The target was a glutaredoxin family protein from a Candidatus Saccharibacteria bacterium.

Target sequence: MTTLYSSPDCAYCHMVREYLKKKKVHFKEYDISDNPKAFNWVKENAPVIATPVVDIDGKIIVGFDRQKIDAALAR

Starting minibinder sequence: SKKELKEVKEKFKKQVEEGLKEELKEFELEMKPEKKNPYPGVLSVRAIVKLKGKEPGKDTFDVYIPPKVDEKYVKALIDLLRLMIKEIRENQ

Modelled complex:
């Protein structure tokens, strides 16, 4: 399962979203500014509380990191 | 408190800028506080990175600054900002 953690008006979040769509990845998206559980997940699991954060089957990727996203999708 | 969070934000910003001192010769970093964060005890900050002399506001993301920020947190943000800079360079 792929999950995108995002925030409103975040240009980098938009880039990740569009990249996942182009790769035909099914994903869930949570706005961490409006979802306390998603906020706490990022706080507990990522090295920085920032957006975007992508979780691809337990691989946590901070930012729009194409190489890491591709590697996680390929596993 | 609000005062403590502002002090943490200023120290955090200085640490990030010092870590990116060489990159900031070519790039500009702006960190604007955002008031849309409903979570008590943290500050929401919008970071903007751009190549000097280019259009502003294209590479943005949000970061939250907790009441205690250590060296690992600063390093993680610097790593994220370097990733953004790499992306900007590769699209030039």
């Amino acid at each position: 399962m792929t999950t995108l953690y995002s925030s409103p008006d975040c240009a980098y979040c938009h880039m990740v979203r569009e990249y996942l769509k182009k790769k035909k990845v099914h994903f869930k998206e949570y706005d961490i500014s409006d979802n306390p559980k998603a906020f706490n997940w990022v706080k507990e699991n990522a090295p920085v509380i920032a957006t975007p954060v992508v979780d691809i089957d337990g691989k946590i990727i901070v930012g729009f990191d194409r190489q890491k996203i591709d590697a996680a999708l390929a596993r | 408190s609000k005062k403590e969070l502002k002090e943490v934000k200023e120290k955090f910003k200085k640490q990030v800028e010092e870590g990116l001192k060489e990159e900031l010769k070519e790039f500009e970093l702006e960190m604007k506080p955002e008031k849309k964060n409903p979570y008590p005890g943290v500050l929401s900050v919008r970071a903007i990175v751009k190549l000097k002399g280019k259009e502003p506001g294209k590479d943005t993301f949000d970061v939250y600054i907790p009441p205690k920020v250590d060296e690992k947190y600063v390093k993680a943000l610097i790593d994220l900002l370097r990733l953004m800079i790499k992306e900007i360079r590769e699209n030039q």

All structures and effects on binding described here came from computation, and none was measured in an experiment.

## Trial 1: V8L

With V8L, predicted binding stayed put. Position 8 lay in the binder's first helix, where neither valine nor leucine made lasting contact with the target. Binder T60 picked up a hydrogen bond to the backbone of target D9, without evident benefit. The starting design was retained.

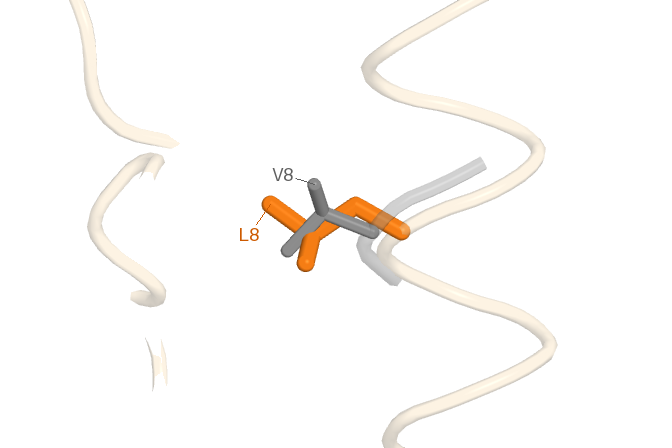
V8L is shown with no target residue near enough to draw, in the close-up colours of gray for the old side chain, orange for the new and blue for the target. Here and below, any dashes link polar atoms that lie close in one sampled model; the discussion ignores those that don't recur across predictions.

## Trial 2: L80W

In this binder, L80W reduced predicted binding. L80, in the second helix, rested against target V62, and tryptophan reached V48 and A50 as well. However, binder R46 lost its hydrogen bond to the target's D9 backbone, and binder T60 lost its bonds to the backbone of A11 and Y12. The bulky ring may have shifted the binder away from that stretch, so that the added hydrophobic contact came at a net cost. The mutation was dropped.

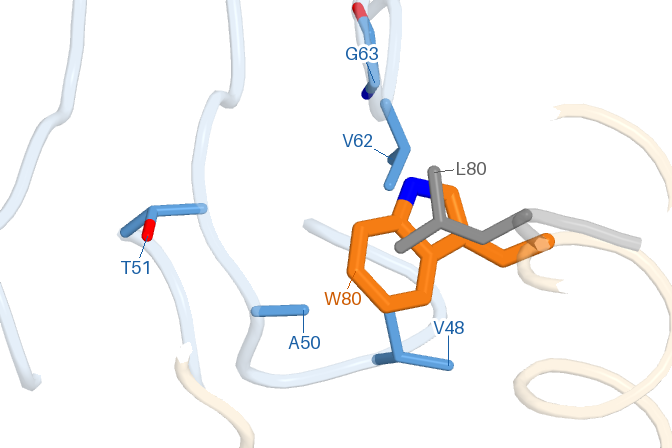
L80W is shown with target V48, A50, T51, V62 and G63.

## Trial 3: F61N

Carrying F61N, the binder was predicted to interact more strongly than the starting design. F61, in the third strand, had lain against target Y12, whereas asparagine hydrogen-bonded to the backbone of target T51. Binder E87 took up contact with Y12, although T60 lost its bonds to target A11 and Y12, and binder V63 left target A50. A small polar side chain may have suited the nearby target backbone better than a ring did. This became the best design so far.

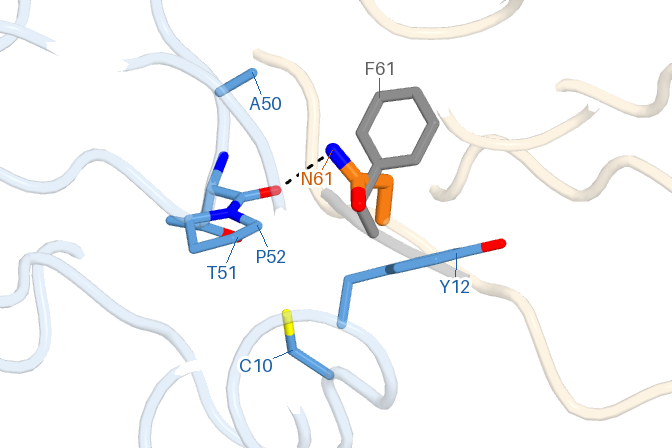
F61N is shown with target C10, Y12, A50, T51 and P52.

## Trial 4: L83D and E90K

The variant with L83D and E90K was predicted to bind worse than the best design so far. Both positions were in the second helix. Position 83 traded contact with target G63 and D65 for a salt bridge to K68, while position 90 traded a salt bridge to target R66 for a hydrogen bond to Q67. Binder E87 also came close to the like-charged target D65, and the bond from binder N61 to T51 disappeared. Lost packing and poorer charge pairing were both plausible causes, and the mutations could not be judged separately. Neither was kept.

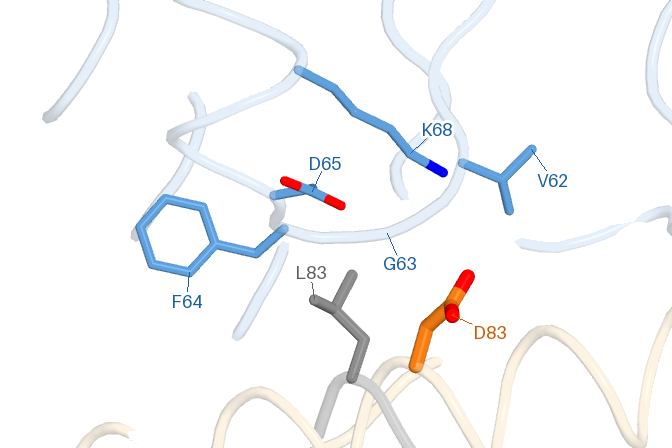
L83D is shown with target V62, G63, F64, D65 and K68.

## Trial 5: D62N

The binder carrying D62N matched the best design so far in modelled binding. Aspartate and asparagine at this third-strand position both touched and hydrogen-bonded to target S7, and both paired backbone to backbone with target T51. The negative charge therefore seemed dispensable, since a neutral side chain of similar shape did the same job. The best design was unchanged.

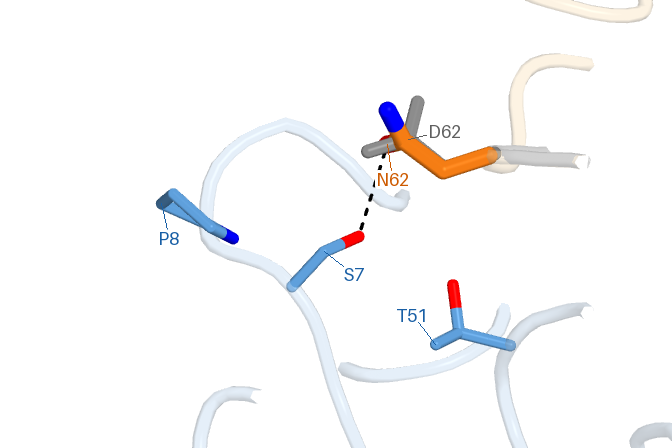
D62N is shown with target S7, P8 and T51.

## Trial 6: P38Y and Y64L

With P38Y and Y64L together, predicted binding went down. In a binder loop, tyrosine at 38 made fuller contact with target S33, which proline had only grazed. In the third strand, leucine at 64 kept contact with target F39 and I49 and the backbone pairing with I49, but no longer reached I32. Binder N61 also lost its bond to target T51. A less complete fit to this hydrophobic patch could explain the decline, as could replacing the conformationally restricted proline. Both mutations were discarded.

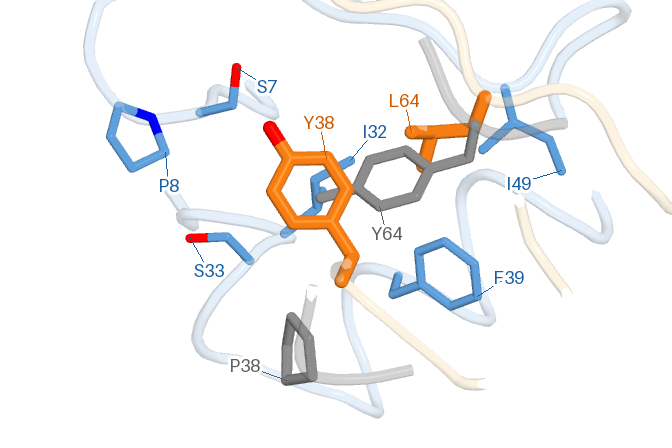
Y64L and P38Y are shown with target S7, P8, I32, S33, F39 and I49.

## Trial 7: D62N and L77F

In combination, D62N and L77F boosted predicted binding. L77, in the second helix, had scarcely reached target V48, whereas phenylalanine settled against it. Binder V63 regained contact with target A50. N62 kept its backbone pairing with target T51 but lacked the hydrogen bond to S7, and N61 lost its bond to T51. Because D62N alone had been neutral on the same background, the gain probably came from F77 filling space beside a hydrophobic target loop. Both mutations joined F61N in the best design so far.

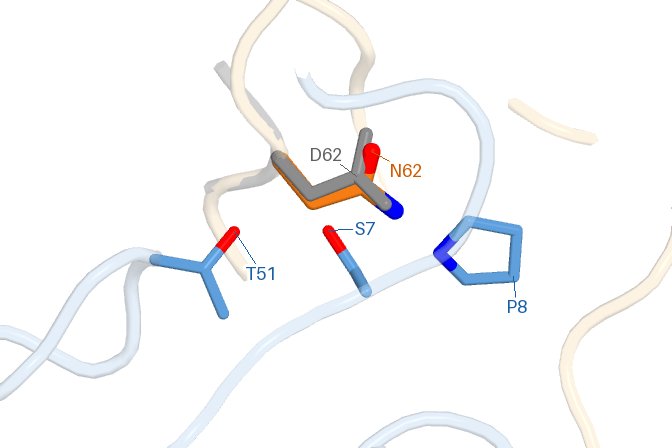
D62N is shown with target S7, P8 and T51.

## Trial 8: Y73W

Carrying Y73W, the binder formed a predicted interaction far weaker than that of the best design so far. Y73, in the second helix, lay against target V48 and I49 and hydrogen-bonded to the I49 backbone. Tryptophan kept only the V48 contact, and binder V63 lost touch with target A50. Although aromatic and able to donate a hydrogen bond, tryptophan apparently could not reproduce the geometry of tyrosine and its hydroxyl. Y73 stayed.

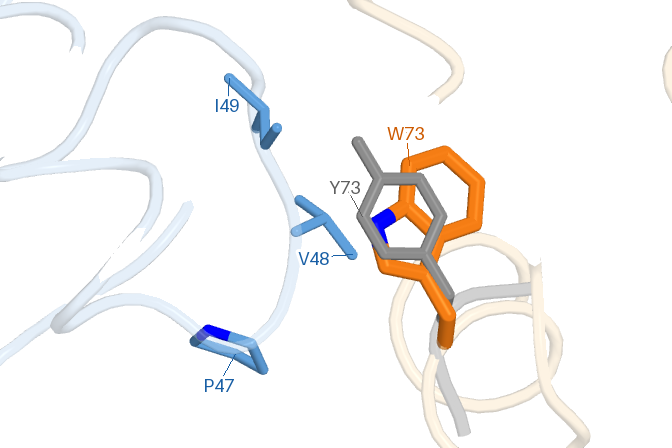
Y73W is shown with target P47, V48 and I49.

## Trial 9: E87L

The E87L variant was expected to bind about as well as the best design so far. E87, late in the second helix, touched target Y12, M15 and F64 and formed a salt bridge with R66. Leucine kept Y12 and F64 but gave up M15 and the bridge, while binder L83 gained contact with F64. Hydrophobic contact may have compensated, or the salt bridge may have contributed little. The mutation was not adopted.

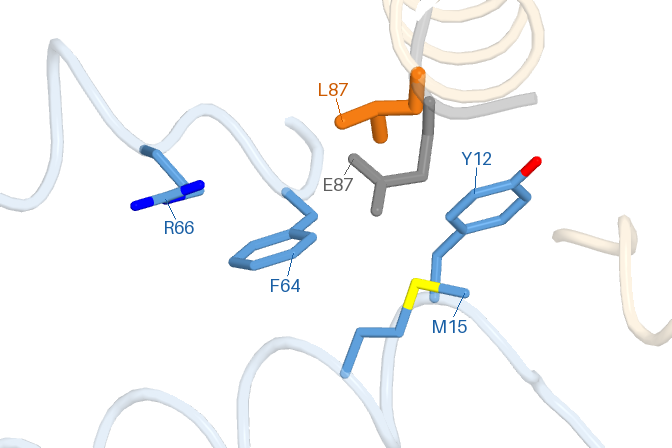
E87L is shown with target Y12, M15, F64 and R66.

## Trial 10: V42S

The binder carrying V42S underperformed the best design so far in predicted binding. V42, in a loop, only brushed target F39, and serine made no lasting target contact. Binder N62 regained its hydrogen bond to target S7. These small changes did not readily explain the decline, though valine may have helped support the loop or shield the hydrophobic patch. V42 was retained.

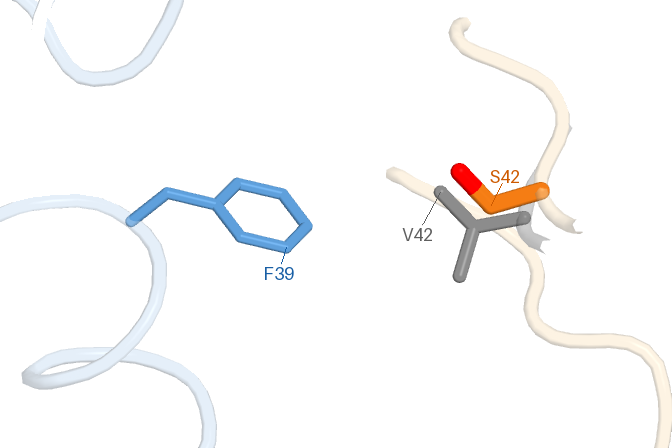
V42S is shown with target F39.

## Trial 11: T60M and M84I

With T60M and M84I, computed binding held steady. In the third strand, methionine at 60 exchanged a hydrogen bond to the target's D9 backbone for contact with Y12. In the second helix, isoleucine at 84 touched Y12 just as methionine had. Contact with target F64 passed from binder E87 to L83. The surface around Y12 appeared to accept different hydrophobic partners, although opposing effects of the mutations could have cancelled. Neither was carried forward.

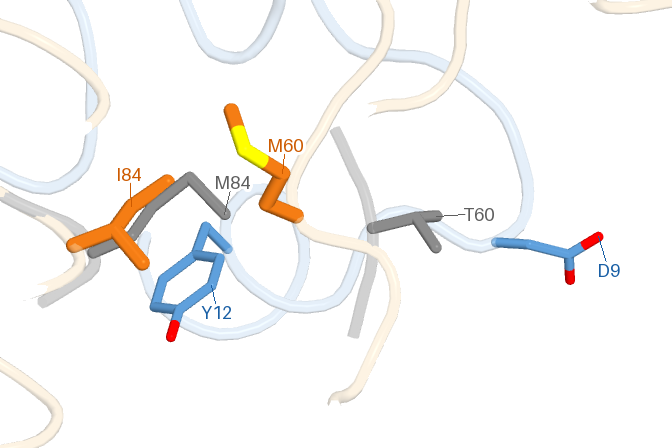
T60M and M84I are shown with target D9 and Y12.

## Trial 12: V63Y

V63Y lowered the binder's predicted affinity. Valine and tyrosine at this third-strand position both touched target A50, so the larger side chain found no new partner. Binder L83 gained contact with target F64. The contacts did not account for the loss; crowding by the ring was one possibility. V63 stayed.

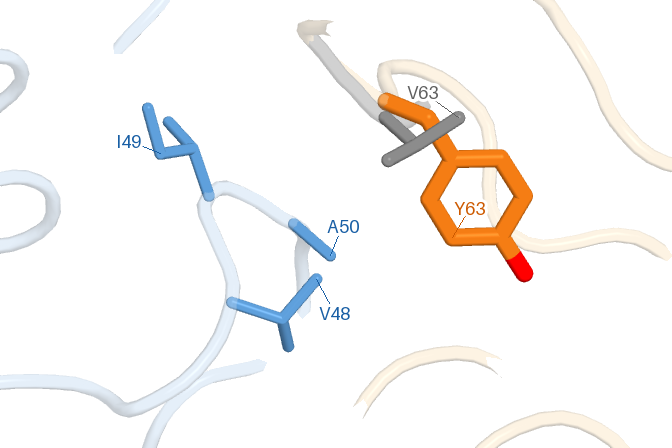
V63Y is shown with target V48, I49 and A50.

## Trial 13: D59T

Carrying D59T, the binder was predicted to interact far more strongly than the best design so far. D59, in the third strand, had simply rested against target A11, whereas threonine hydrogen-bonded to the backbone of Y12. Neighbouring binder T60 formed backbone-to-backbone bonds with both A11 and Y12, plus a further bond to the A11 backbone, restoring a connection lost in trial 3. Threonine is uncharged and favors strand conformations, and it probably let this segment seat closely against the target helix. D59T was added to the best design so far.

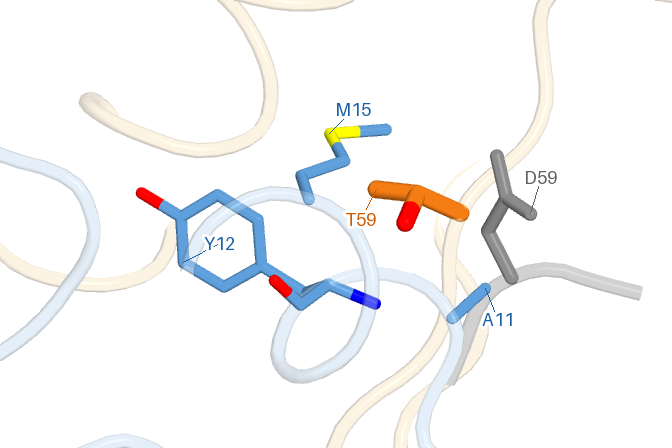
D59T is shown with target A11, Y12 and M15.

## Trial 14: T60S and Y64F

The variant with T60S and Y64F bound about as well in the predictions. In the third strand, S60 preserved threonine's hydrogen bonds to the backbone of target D9, A11 and Y12. F64 of the binder kept tyrosine's contacts with target I32, F39 and I49, including the backbone pairing, and added S33. Binder N61 lost contact with target Y12, and L83 with D65. Neither the threonine methyl nor the tyrosine hydroxyl appeared essential. The pair was not adopted.

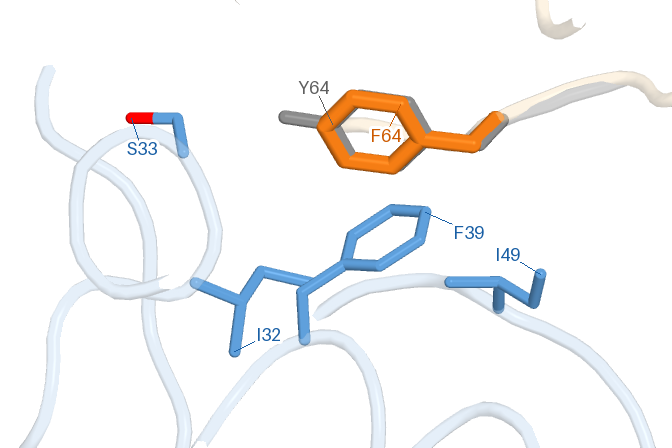
Y64F is shown with target I32, S33, F39 and I49.

## Trial 15: Y73L

The binder carrying Y73L fell far short of the best design so far in predicted binding. Like tryptophan earlier, leucine kept target V48 but lost both the contact and the hydrogen bond with I49. Other losses followed: binder T59 with target Y12, a backbone bond from N62 to T51, and F77 with A50. With larger and smaller replacements both faring poorly, tyrosine's hold on I49 seemed to anchor the wider interface. Y73 was kept.

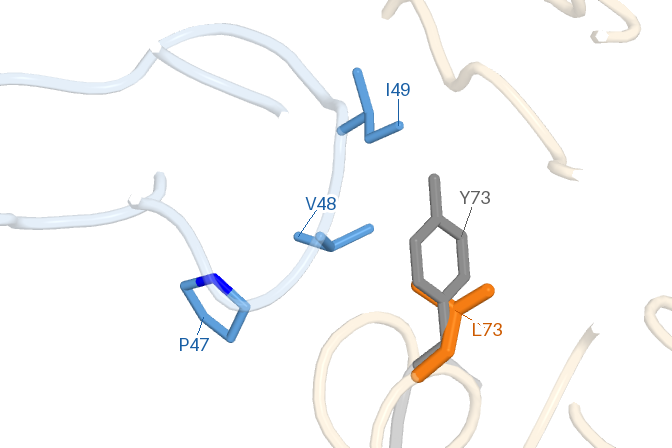
Y73L is shown with target P47, V48 and I49.

## Trial 16: E87D

With E87D, predicted binding dropped sharply. The shorter acid lost target M15, F64 and the R66 salt bridge, and instead touched and hydrogen-bonded to Y12. Binder T59 and T60 both lost their bonds to the Y12 backbone. Since leucine had given up the salt bridge without penalty, albeit before D59T, that loss alone was an unlikely explanation. More plausibly, aspartate brought its charge closer to Y12 and disturbed the strand's fit there. E87 stayed.

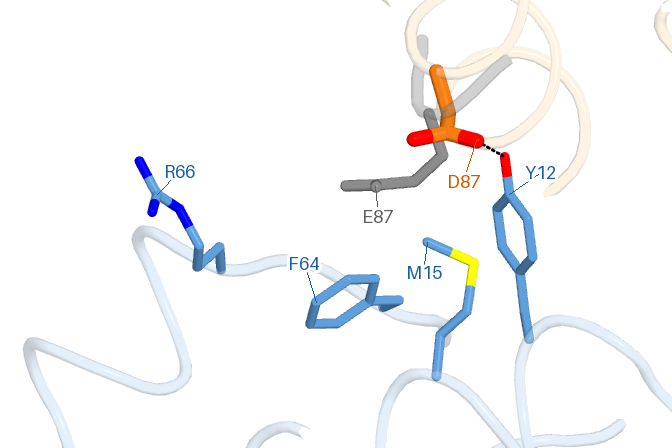
E87D is shown with target Y12, M15, F64 and R66.

## Trial 17: F77L and D79E

Together, F77L and D79E reduced predicted binding. Both lay in the second helix. F77 had covered target V48 and A50, while leucine made only glancing contact with V48. Neither acid at 79 engaged the target consistently. Loss of the ring was the likelier cause, in agreement with trial 7, though D79E was never tested alone. Both mutations were discarded.

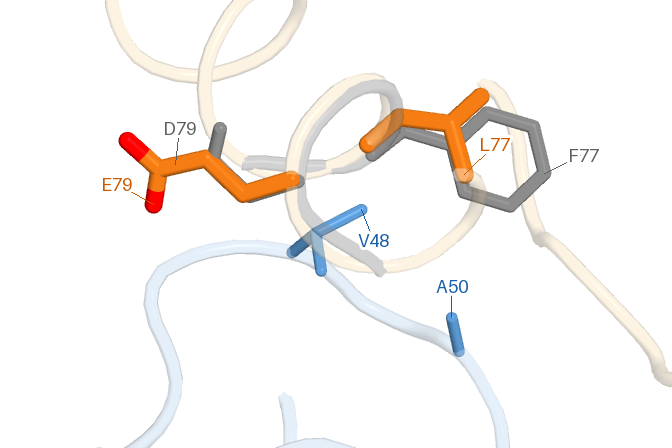
F77L and D79E are shown with target V48 and A50.

## The best design and what the target favored

The best design overall came from trial 13 and carried D59T, F61N, D62N and L77F. It was predicted to bind far better than the starting design, and its interface was modelled with confidence.

Final sequence: SKKELKEVKEKFKKQVEEGLKEELKEFELEMKPEKKNPYPGVLSVRAIVKLKGKEPGKTTNNVYIPPKVDEKYVKAFIDLLRLMIKEIRENQ

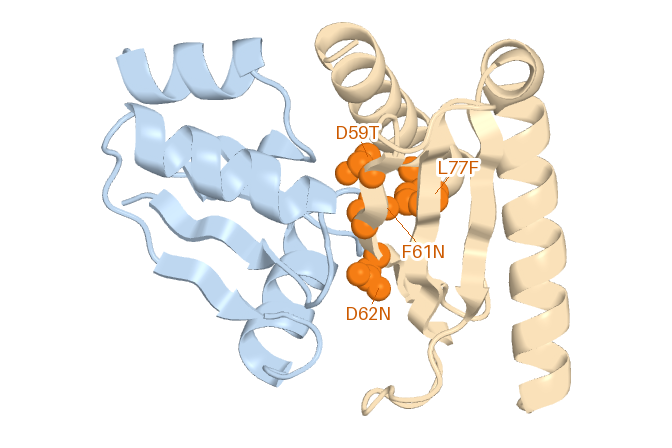
The whole final complex is shown with the target in pale blue, the binder in pale orange and side chains that differ from the start as orange spheres.

The predictions favored a binder strand that hydrogen-bonded along the target's backbone, from D9, A11 and Y12 to I49 and T51. Small polar side chains suited it: threonine at binder position 59, threonine or serine at 60, asparagine at 61, and asparagine or aspartate at 62. Valine was preferred to tyrosine at 63.

Around target V48, I49 and A50, the predictions favored tyrosine at binder position 73 above all, with phenylalanine at 77. An aromatic ring at 64 covered target I32, F39 and I49. Binder Y39 also engaged I32 and F39 and bonded to the backbone of I32 and N35, but it was never varied.

Along the rest of the second helix, medium-sized hydrophobic residues at 80, 83 and 84 suited target Y12, V62 and G63, and position 87 accepted glutamate or leucine. The predictions argued against replacing Y73, adding bulk at 63 or 80, placing aspartate at 59 or 87, putting serine at 42, or combining L83D with E90K. Extra contacts were not favored when they came at the expense of the strand's backbone bonds near Y12.